Changing a minibinder against a conjugal transfer protein

The target was a conjugal transfer nickase/helicase domain-containing protein from Comamonadaceae, possibly a single domain of it, with this sequence: MEPVLLSPFLPELPHEMAAQQVEPSASALDFINWLQQGLAHRSLKYNEAGALVHFTAEGMALVSPLIFKTYFAERHGSVSNAESDAQALQVQREVIKAGWHLMGPGKTNILKYQVLGRAGVPVGKLSAGVLTRPDRWVVPVPPSNPVLRLL

The site lay mostly along strands, bordered by loops and a piece of helix. Facing it was a three-helix minibinder of 63 residues: MKSDEELFDEVMDEFDSALYLQLFQDFQRENGGDPNDWGSFTREDFRKYLRYLIRYAERNLRR

This is the structural model for those sequences.
């Protein structure tokens, strides 16, 4: 019997793959599944001040590294220490290796946003890894959060 | 003499995102604001929040 094609998803077209993209690791896949389910089931908020997910013109901004610490704590129990933080940051690195994110100038993996209050008053800053193509992960894509301005 | 905005930028360099989000929400709850709404934050709220952050840093991050 002919072995199954490299992909059982027929036909799997060769992606026009960037030379730097690799197959996502199991932890990156579990993270993105957790994120998708959290948004779909509304257990993860978005576009609110307490939210770890914000939609912007650049994509789906994930408050970092906090979202990975939250993911790790939920999957492995509520432990916040140097060891669990390091493991959560490893998940962040695996998501970066998956190549889903927007790379900024100078190969930066984290973008900064100004948080704007009433009448444009600056009220804080957020650091976020931004996933491109938010329609890959959530349908419909929510409106952009108007209080975030890319720095 | 530093402006409130300049001092805020300096203070915010001392806080990570998790602490910043927690402190913003705590501040709003304590001051009758909406902890989920950035867009309602006024200039007066900014000044009060700045003092709140400085007090927090003095009690928890400095000696």
């Amino acid at each position: 019997m002919e072995p199954v094609l490299l992909s059982p998803f027929l036909p799997e077209l060769p992606h026009e793959m960037a030379a730097q993209q690799v197959e996502p690791s199991a932890s990156a896949l579990d993270f993105i599944n957790w994120l998708q389910q959290g948004l779909a089931h509304r257990s993860l908020k978005y576009n609110e001040a307490g939210a770890l997910v914000h939609f912007t013109a650049e994509g789906m901004a994930l408050v970092s590294p906090l979202i990975f610490k939250t993911y790790f704590a939920e999957r492995h129990g509520s432990v916040s220490n140097a060891e669990s933080d390091a493991q959560a940051l490893q998940v962040q690195r695996e998501v970066i290796k998956a190549g889903w994110h927007l790379m900024g100038p100078g190969k930066t993996n984290i973008l900064k946003y100004q948080v704007l209050g009433r009448a444009g008053v600056p009220v804080g800053k957020l650091s976020a890894g931004v996933l491109t193509r938010p329609d890959r992960w959530v349908v419909p894509v929510p409106p952009s959060n108007p209080v975030l301005r890319l720095l | 003499m530093k402006s409130d905005e300049e001092l805020f930028d300096e203070v915010m360099d001392e806080f990570d995102s998790a602490l910043y989000l927690q402190l913003f929400q705590d501040f709003q709850r304590e001051n009758g604001g909406d902890p989920n709404d950035w867009g309602s934050f006024t200039r007066e709220d900014f000044r009060k929040y700045l003092r709140y952050l400085i007090r927090y840093a003095e009690r928890n991050l400095r000696r």

All structures, and all verdicts on whether a change helped binding, were computed rather than measured.

The target's strands from V115 to S127 offered backbone hydrogen bonds, nonpolar surface around V123 and a positive charge at K125. The starting binder met them with F8, D9, Y20 and R43 from its helices and W38, G39 and F41 from a loop. It also reached the target's A49 and L66. Each mutant was made from the best design up to that point, called the parent, and compared with it. Residues belong to the binder unless marked as the target's.

The first change was M12→L, in helix 1, where methionine had no lasting contact with the target. After it, the predicted affinity was much higher, and the mutant became the parent. L12 settled against target G124, while F24 and W38 gained contact with target V123, and F46 with target P122. Glycine leaves the backbone accessible, and the branched, less flexible leucine may have fitted there well enough to seat the whole binder more closely.

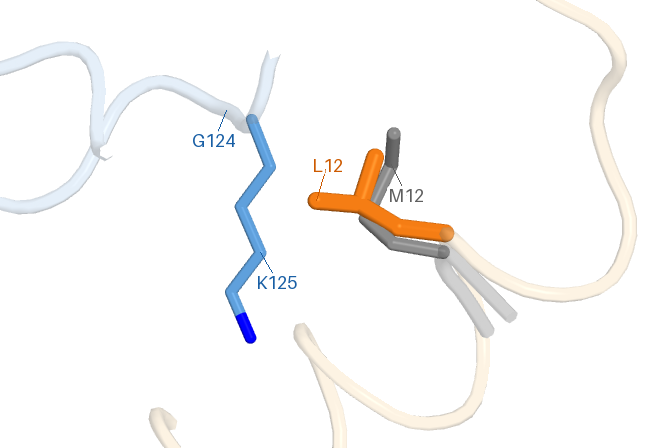
M12→L beside target G124 and K125, with the old side chain gray, the new one orange and the target's residues blue. Dashes in these pictures mark polar contacts in a single prediction; a bond that most other predictions lack is treated as absent in the text.

In G39→A + Y49→L, the loop glycine had shared a backbone hydrogen bond with target R118, and the helix 3 tyrosine had grazed target V123. Scoring placed the pair above the parent in predicted binding, and both changes were carried forward. The new residues kept those contacts. Elsewhere, L12 reached target K125, Y20 packed against target V123, and S17 bonded to the backbone of target S127. Alanine may have stiffened the loop, though neither change was tested alone.

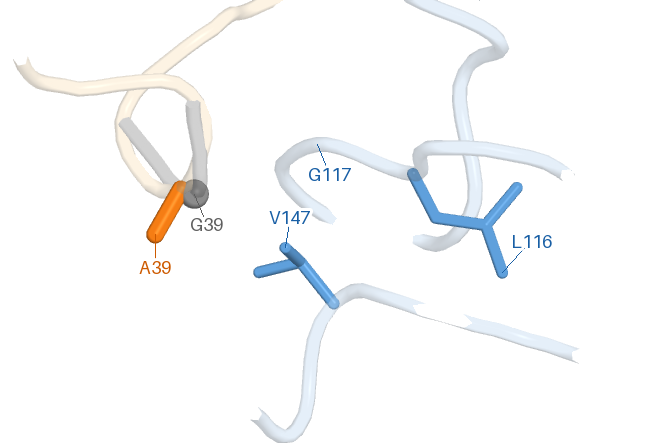
G39→A with target L116, G117 and V147.

F8→L + F41→M replaced two rings. F8, in helix 1, had covered target P122, V123 and G124, while F41 had rested on target V123 and bonded through its backbone to target R118. The mutant was predicted to bind about equally, so the parent stayed. M41 preserved both interactions, suggesting that a ring was unnecessary there. L8 kept only target V123, which F46 now met as Y20 and F24 lost their packing against it.

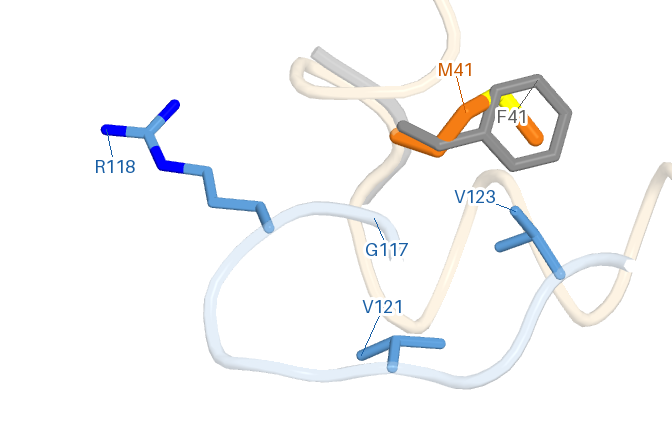
F41→M with target G117, R118, V121 and V123.

Next came D13→H + L21→R + N36→S. D13 in helix 1 had brushed target K125, and L21 in helix 2 had leaned on target L126. N36, in the loop, had touched target E48 and shared a backbone bond with target A49. After these changes the expected affinity was much lower, and the mutant could not be placed reliably on the target. Burying arginine's charge in a nonpolar spot was a plausible cause, but the other changes could have contributed.

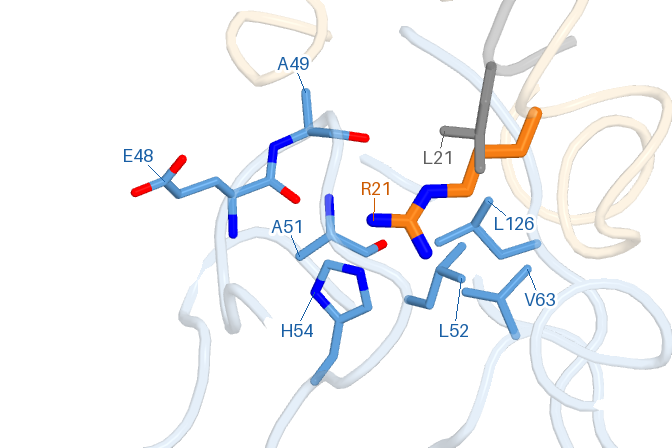
L21→R laid onto the parent's pose, with target E48, A49, A51, L52, H54, V63 and L126.

L21→A, made alone, shortened the same leucine that lay against target L126. Its computed binding fell far below the parent's, again without a trustworthy bound structure. Alanine adds no charge and suits helices, so the likely loss was leucine's nonpolar bulk, whether at the interface or in the binder's own packing.

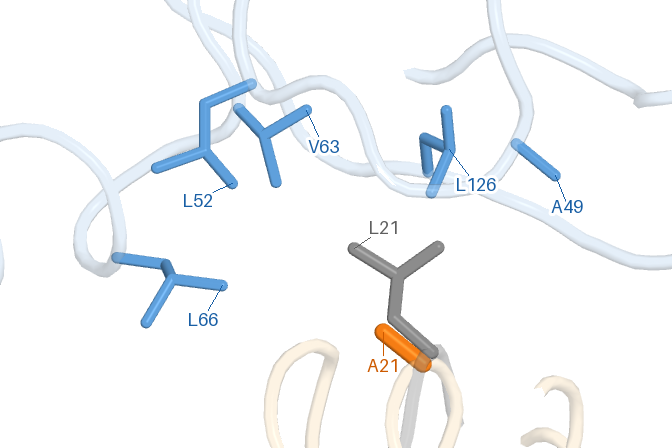
L21→A laid onto the parent's pose, with target A49, L52, V63, L66 and L126.

Q22→R + F41→M joined a helix 2 position lacking regular target contact to the loop position that held target R118 and V123. This mutant was predicted to bind better and became the parent. M41 retained the old contacts, and R22 made no steady ones. L49 closed onto target V123, while Y20 and F24 stopped packing there. The contacts did not explain the gain, and neither change could take sole credit.

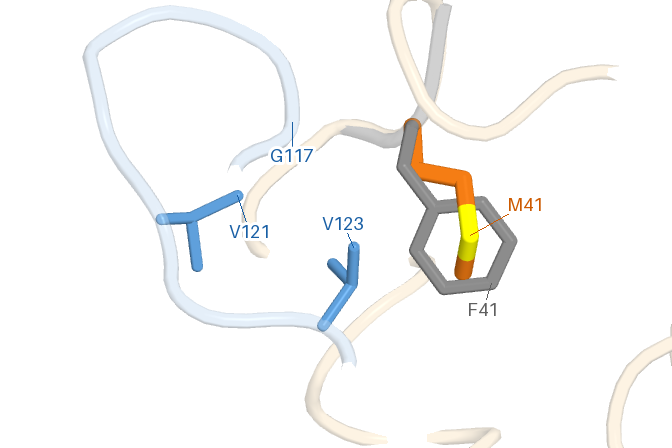
F41→M with target G117, V121 and V123.

Both parts of F46→A + Y52→F lay in helix 3, where F46 had pressed on target V121 and P122 and Y52 had no consistent partner on the target. The modelled affinity was about the same, and the parent was kept. A46 only skimmed target V121, P122 and V123, and F8 lost target G124. The ring at 46 apparently contributed less than its contacts implied.

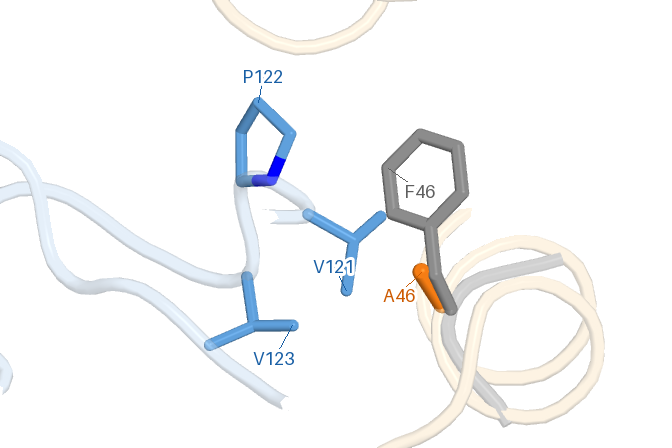
F46→A with target V121, P122 and V123.

E30→Q + F46→A took the same ring away from target V121 and P122 and neutralized a helix 2 glutamate outside the interface. Scoring put its predicted binding level with the parent's, and it was set aside. A46 again made only glancing contact, F8 left target G124, and L49 left target V123. The charge at 30 seemed to matter little.

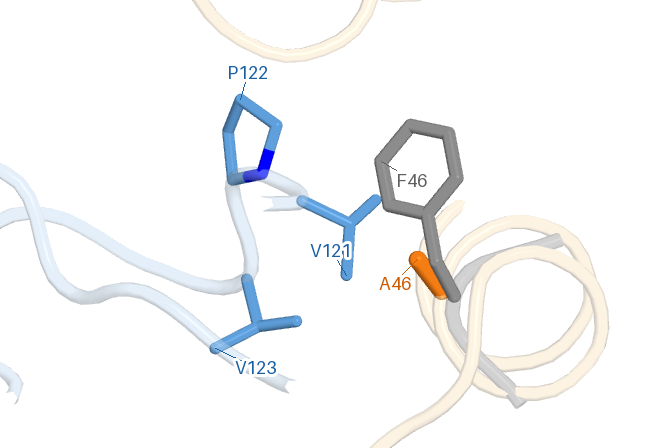
F46→A beside target V121, P122 and V123.

E30→Q + F46→A + N60→H repeated that pair and added a change at a helix 3 asparagine with no regular target contact. This mutant was also expected to bind about equally and was not kept. Neither Q30 nor H60 engaged the target, which probably explained their lack of effect. A46 stayed at the fringe, and F8 again lost target G124.

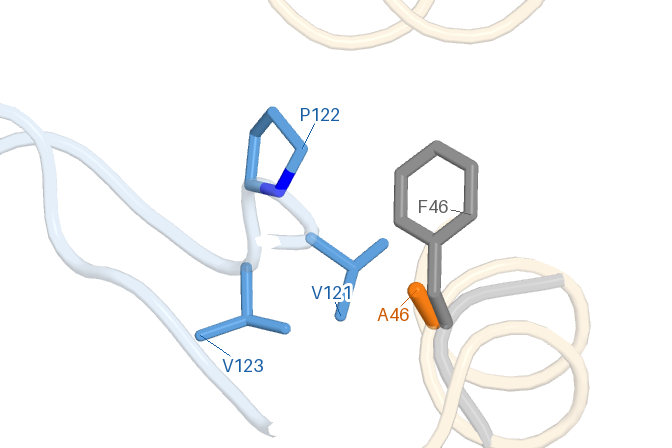
F46→A near target V121, P122 and V123.

E14→L + E44→A + F46→A removed glutamates from helices 1 and 3, neither in steady contact, along with the ring on target V121 and P122. The predicted affinity was essentially unchanged, leaving the parent in place. L14 and A44 found no partners, A46 touched lightly, and F8 and L49 lost target G124 and V123 respectively. Extra nonpolar character seemed to offer little where it did not meet the target.

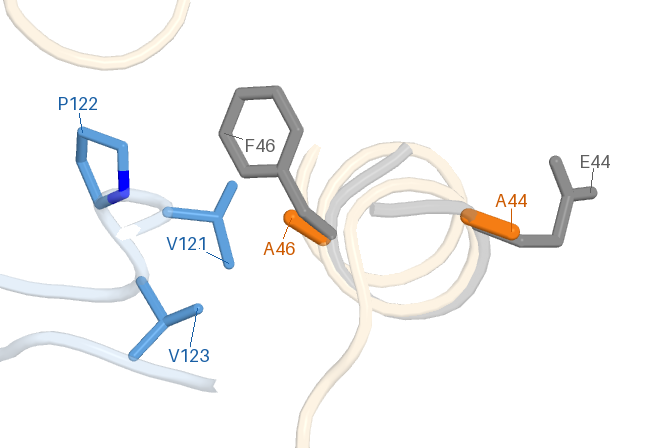
F46→A + E44→A with target V121, P122 and V123.

N36→D + F46→Y altered the loop asparagine beside target E48 and A49, and added a hydroxyl to the ring on target V121 and P122. Scoring placed it far below the parent in predicted binding. D36 kept the backbone bond to target A49 but brought a negative charge close to target E48. Y46 lay on target P122 and V123, while E5 and F8 lost the former and L49 the latter. Charge repulsion was a likely reason, although the tyrosine may also have crowded its neighbors.

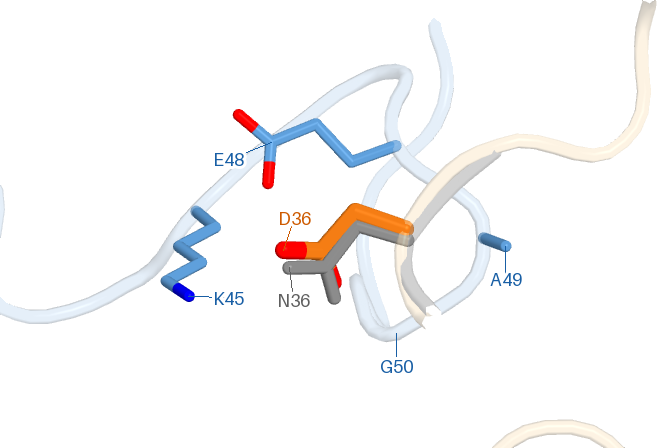
N36→D with target K45, E48, A49 and G50.

F8→L + F46→A + I54→Q trimmed two rings that together had covered target V121 through G124, and replaced a helix 3 isoleucine outside the interface. The mutant was predicted to bind better, and all three changes passed into the new parent. L8 and A46 made only faint contact and Q54 none that lasted, but D9 gained a hydrogen bond, involving backbone, with target K125. Shrinking both rings may have let helix 1 settle differently. Each trim had appeared earlier in neutral mutants, however, and their joint effect could not be separated from that of I54→Q.

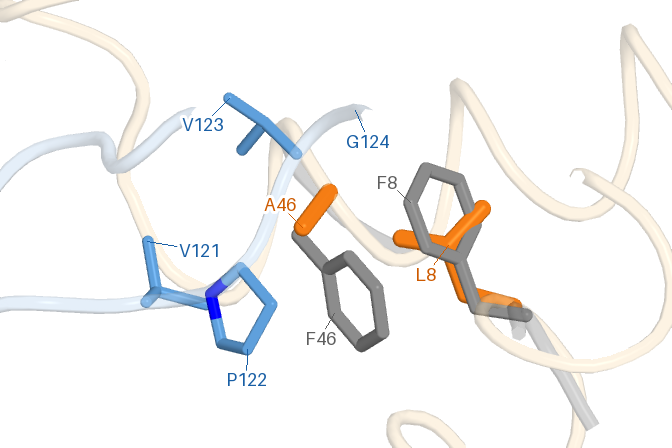
F8→L + F46→A with target V121, P122, V123 and G124.

L12→F + D13→Y put rings into helix 1, where L12 had rested on target G124 and K125 and D13 had formed a salt bridge with that lysine. After this pair, the computed affinity was much lower. F12 kept leucine's partners and L8 gained target P122, but Y13 made no stable contact. D9 also lost its new hydrogen bond, and E5 lost target P122. The missing salt bridge, the extra bulk at 12, or both may have unseated the helix.

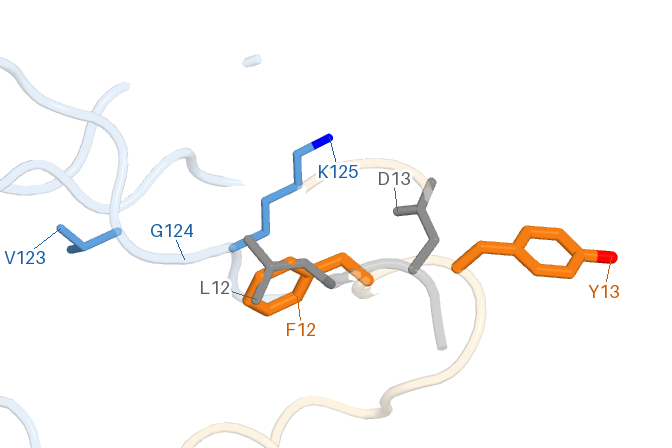
L12→F + D13→Y with target V123, G124 and K125.

W38→P replaced the loop tryptophan that had spanned target A49, H54, V115, V123, L126 and V147. Its modelled binding ranked far below the parent's. Proline still touched target A49, V115 and V147 but missed the rest, and new packing of L8 on target V123 did not compensate. The broad indole probably filled a space that proline could not, and proline may also have distorted the loop.

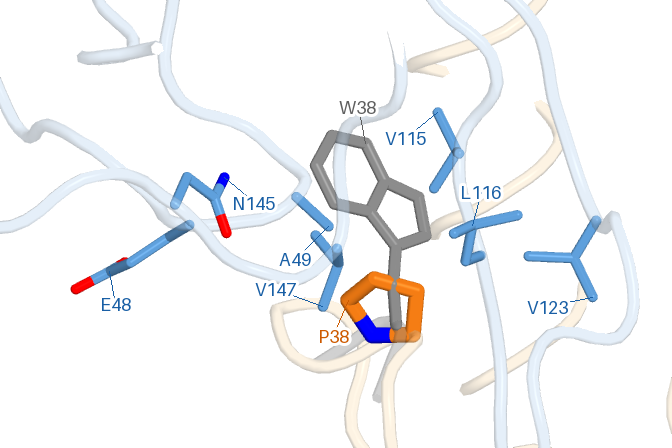
W38→P with target E48, A49, V115, L116, V123, N145 and V147.

In A18→M + P35→Y + M41→L, the helix 2 alanine had sat against target L66, the loop proline had grazed target A49, and M41 had held target R118 and V123. The mutant was predicted to bind far worse, and no dependable placement emerged. Crowding at 18, a looser loop or a poor fit at 41 were all possible, with no contacts to decide among them.

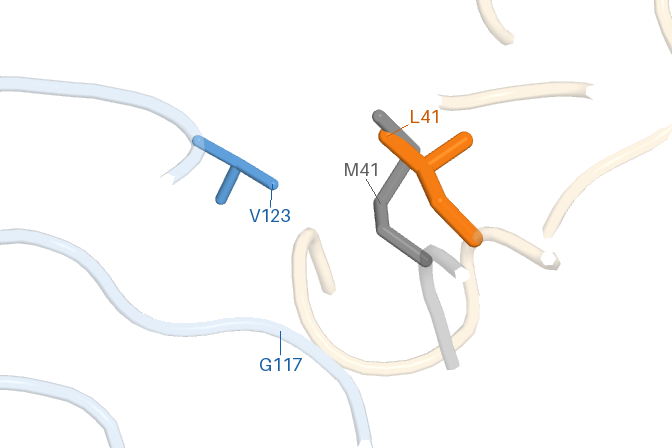
M41→L laid onto the parent's pose, with target G117 and V123.

L49→M lengthened a helix 3 side chain that, in this parent, only just reached target V123. Afterward the expected affinity was about the same, and leucine was retained. Both M49 and L8 now packed against target V123. The closer contact may have been offset by the cost of ordering a flexible methionine.

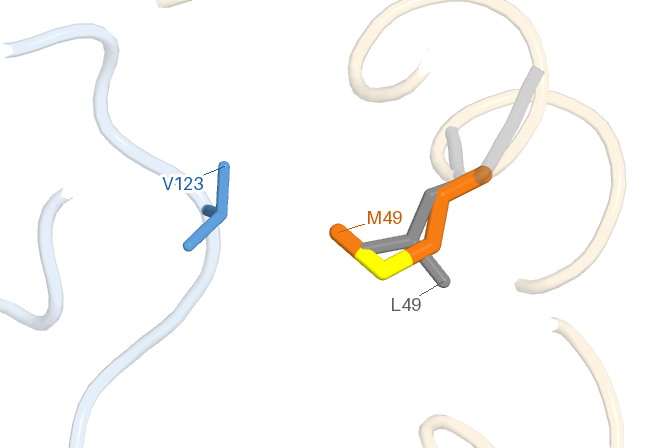
L49→M with target V123.

A39→T + R43→E changed the loop alanine bonded to target R118 and reversed the charge of a helix 3 residue that had brushed target V121. Scoring left it level with the parent in predicted binding, so it was not adopted. T39 kept the backbone bond, and E43 lay against target V121. Neither interaction needs a particular side chain, which probably accounted for the tolerance.

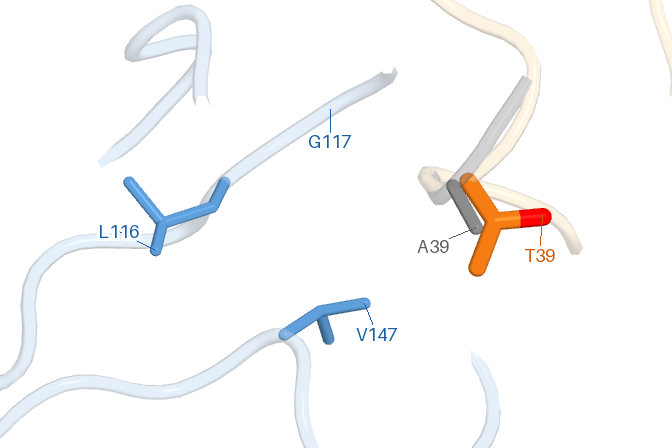
A39→T with target L116, G117 and V147.

The best design overall carried F8→L + M12→L + Q22→R + G39→A + F41→M + F46→A + Y49→L + I54→Q. It was predicted to bind far better than the start, with a confidently modelled interface. Its sequence was: MKSDEELLDEVLDEFDSALYLRLFQDFQRENGGDPNDWASMTREDARKLLRYLQRYAERNLRR

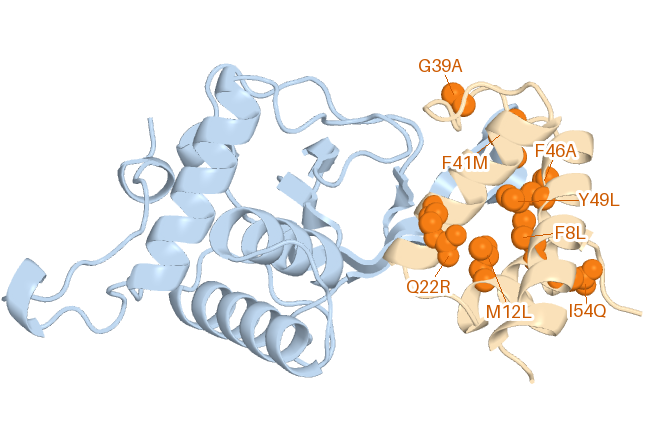
The final complex, with the target pale blue, the binder pale orange and side chains that differ from the start as orange spheres.

Taken together, the predictions favored well-fitted nonpolar side chains at three binder positions: leucine at 12 over target G124, leucine at 21 against target L126, and tryptophan at 38 across the patch that included target A49, V115 and V147. Around these, the favored design paired D9 and D13 with target K125 and bonded S17 and Y20 to the target's backbone. Its loop backbone at 36, 39 and 41 held target A49 and R118. Positions 8, 41, 46 and 49 did well with nonpolar side chains smaller than their original rings.

The predictions argued most directly against shrinking L21 or replacing W38 with proline. Less certainly, because these changes came in combination, they disfavored a charge at 21, an acid at 36 beside target E48, rings at 12 and 13, and added bulk at 18 and 35.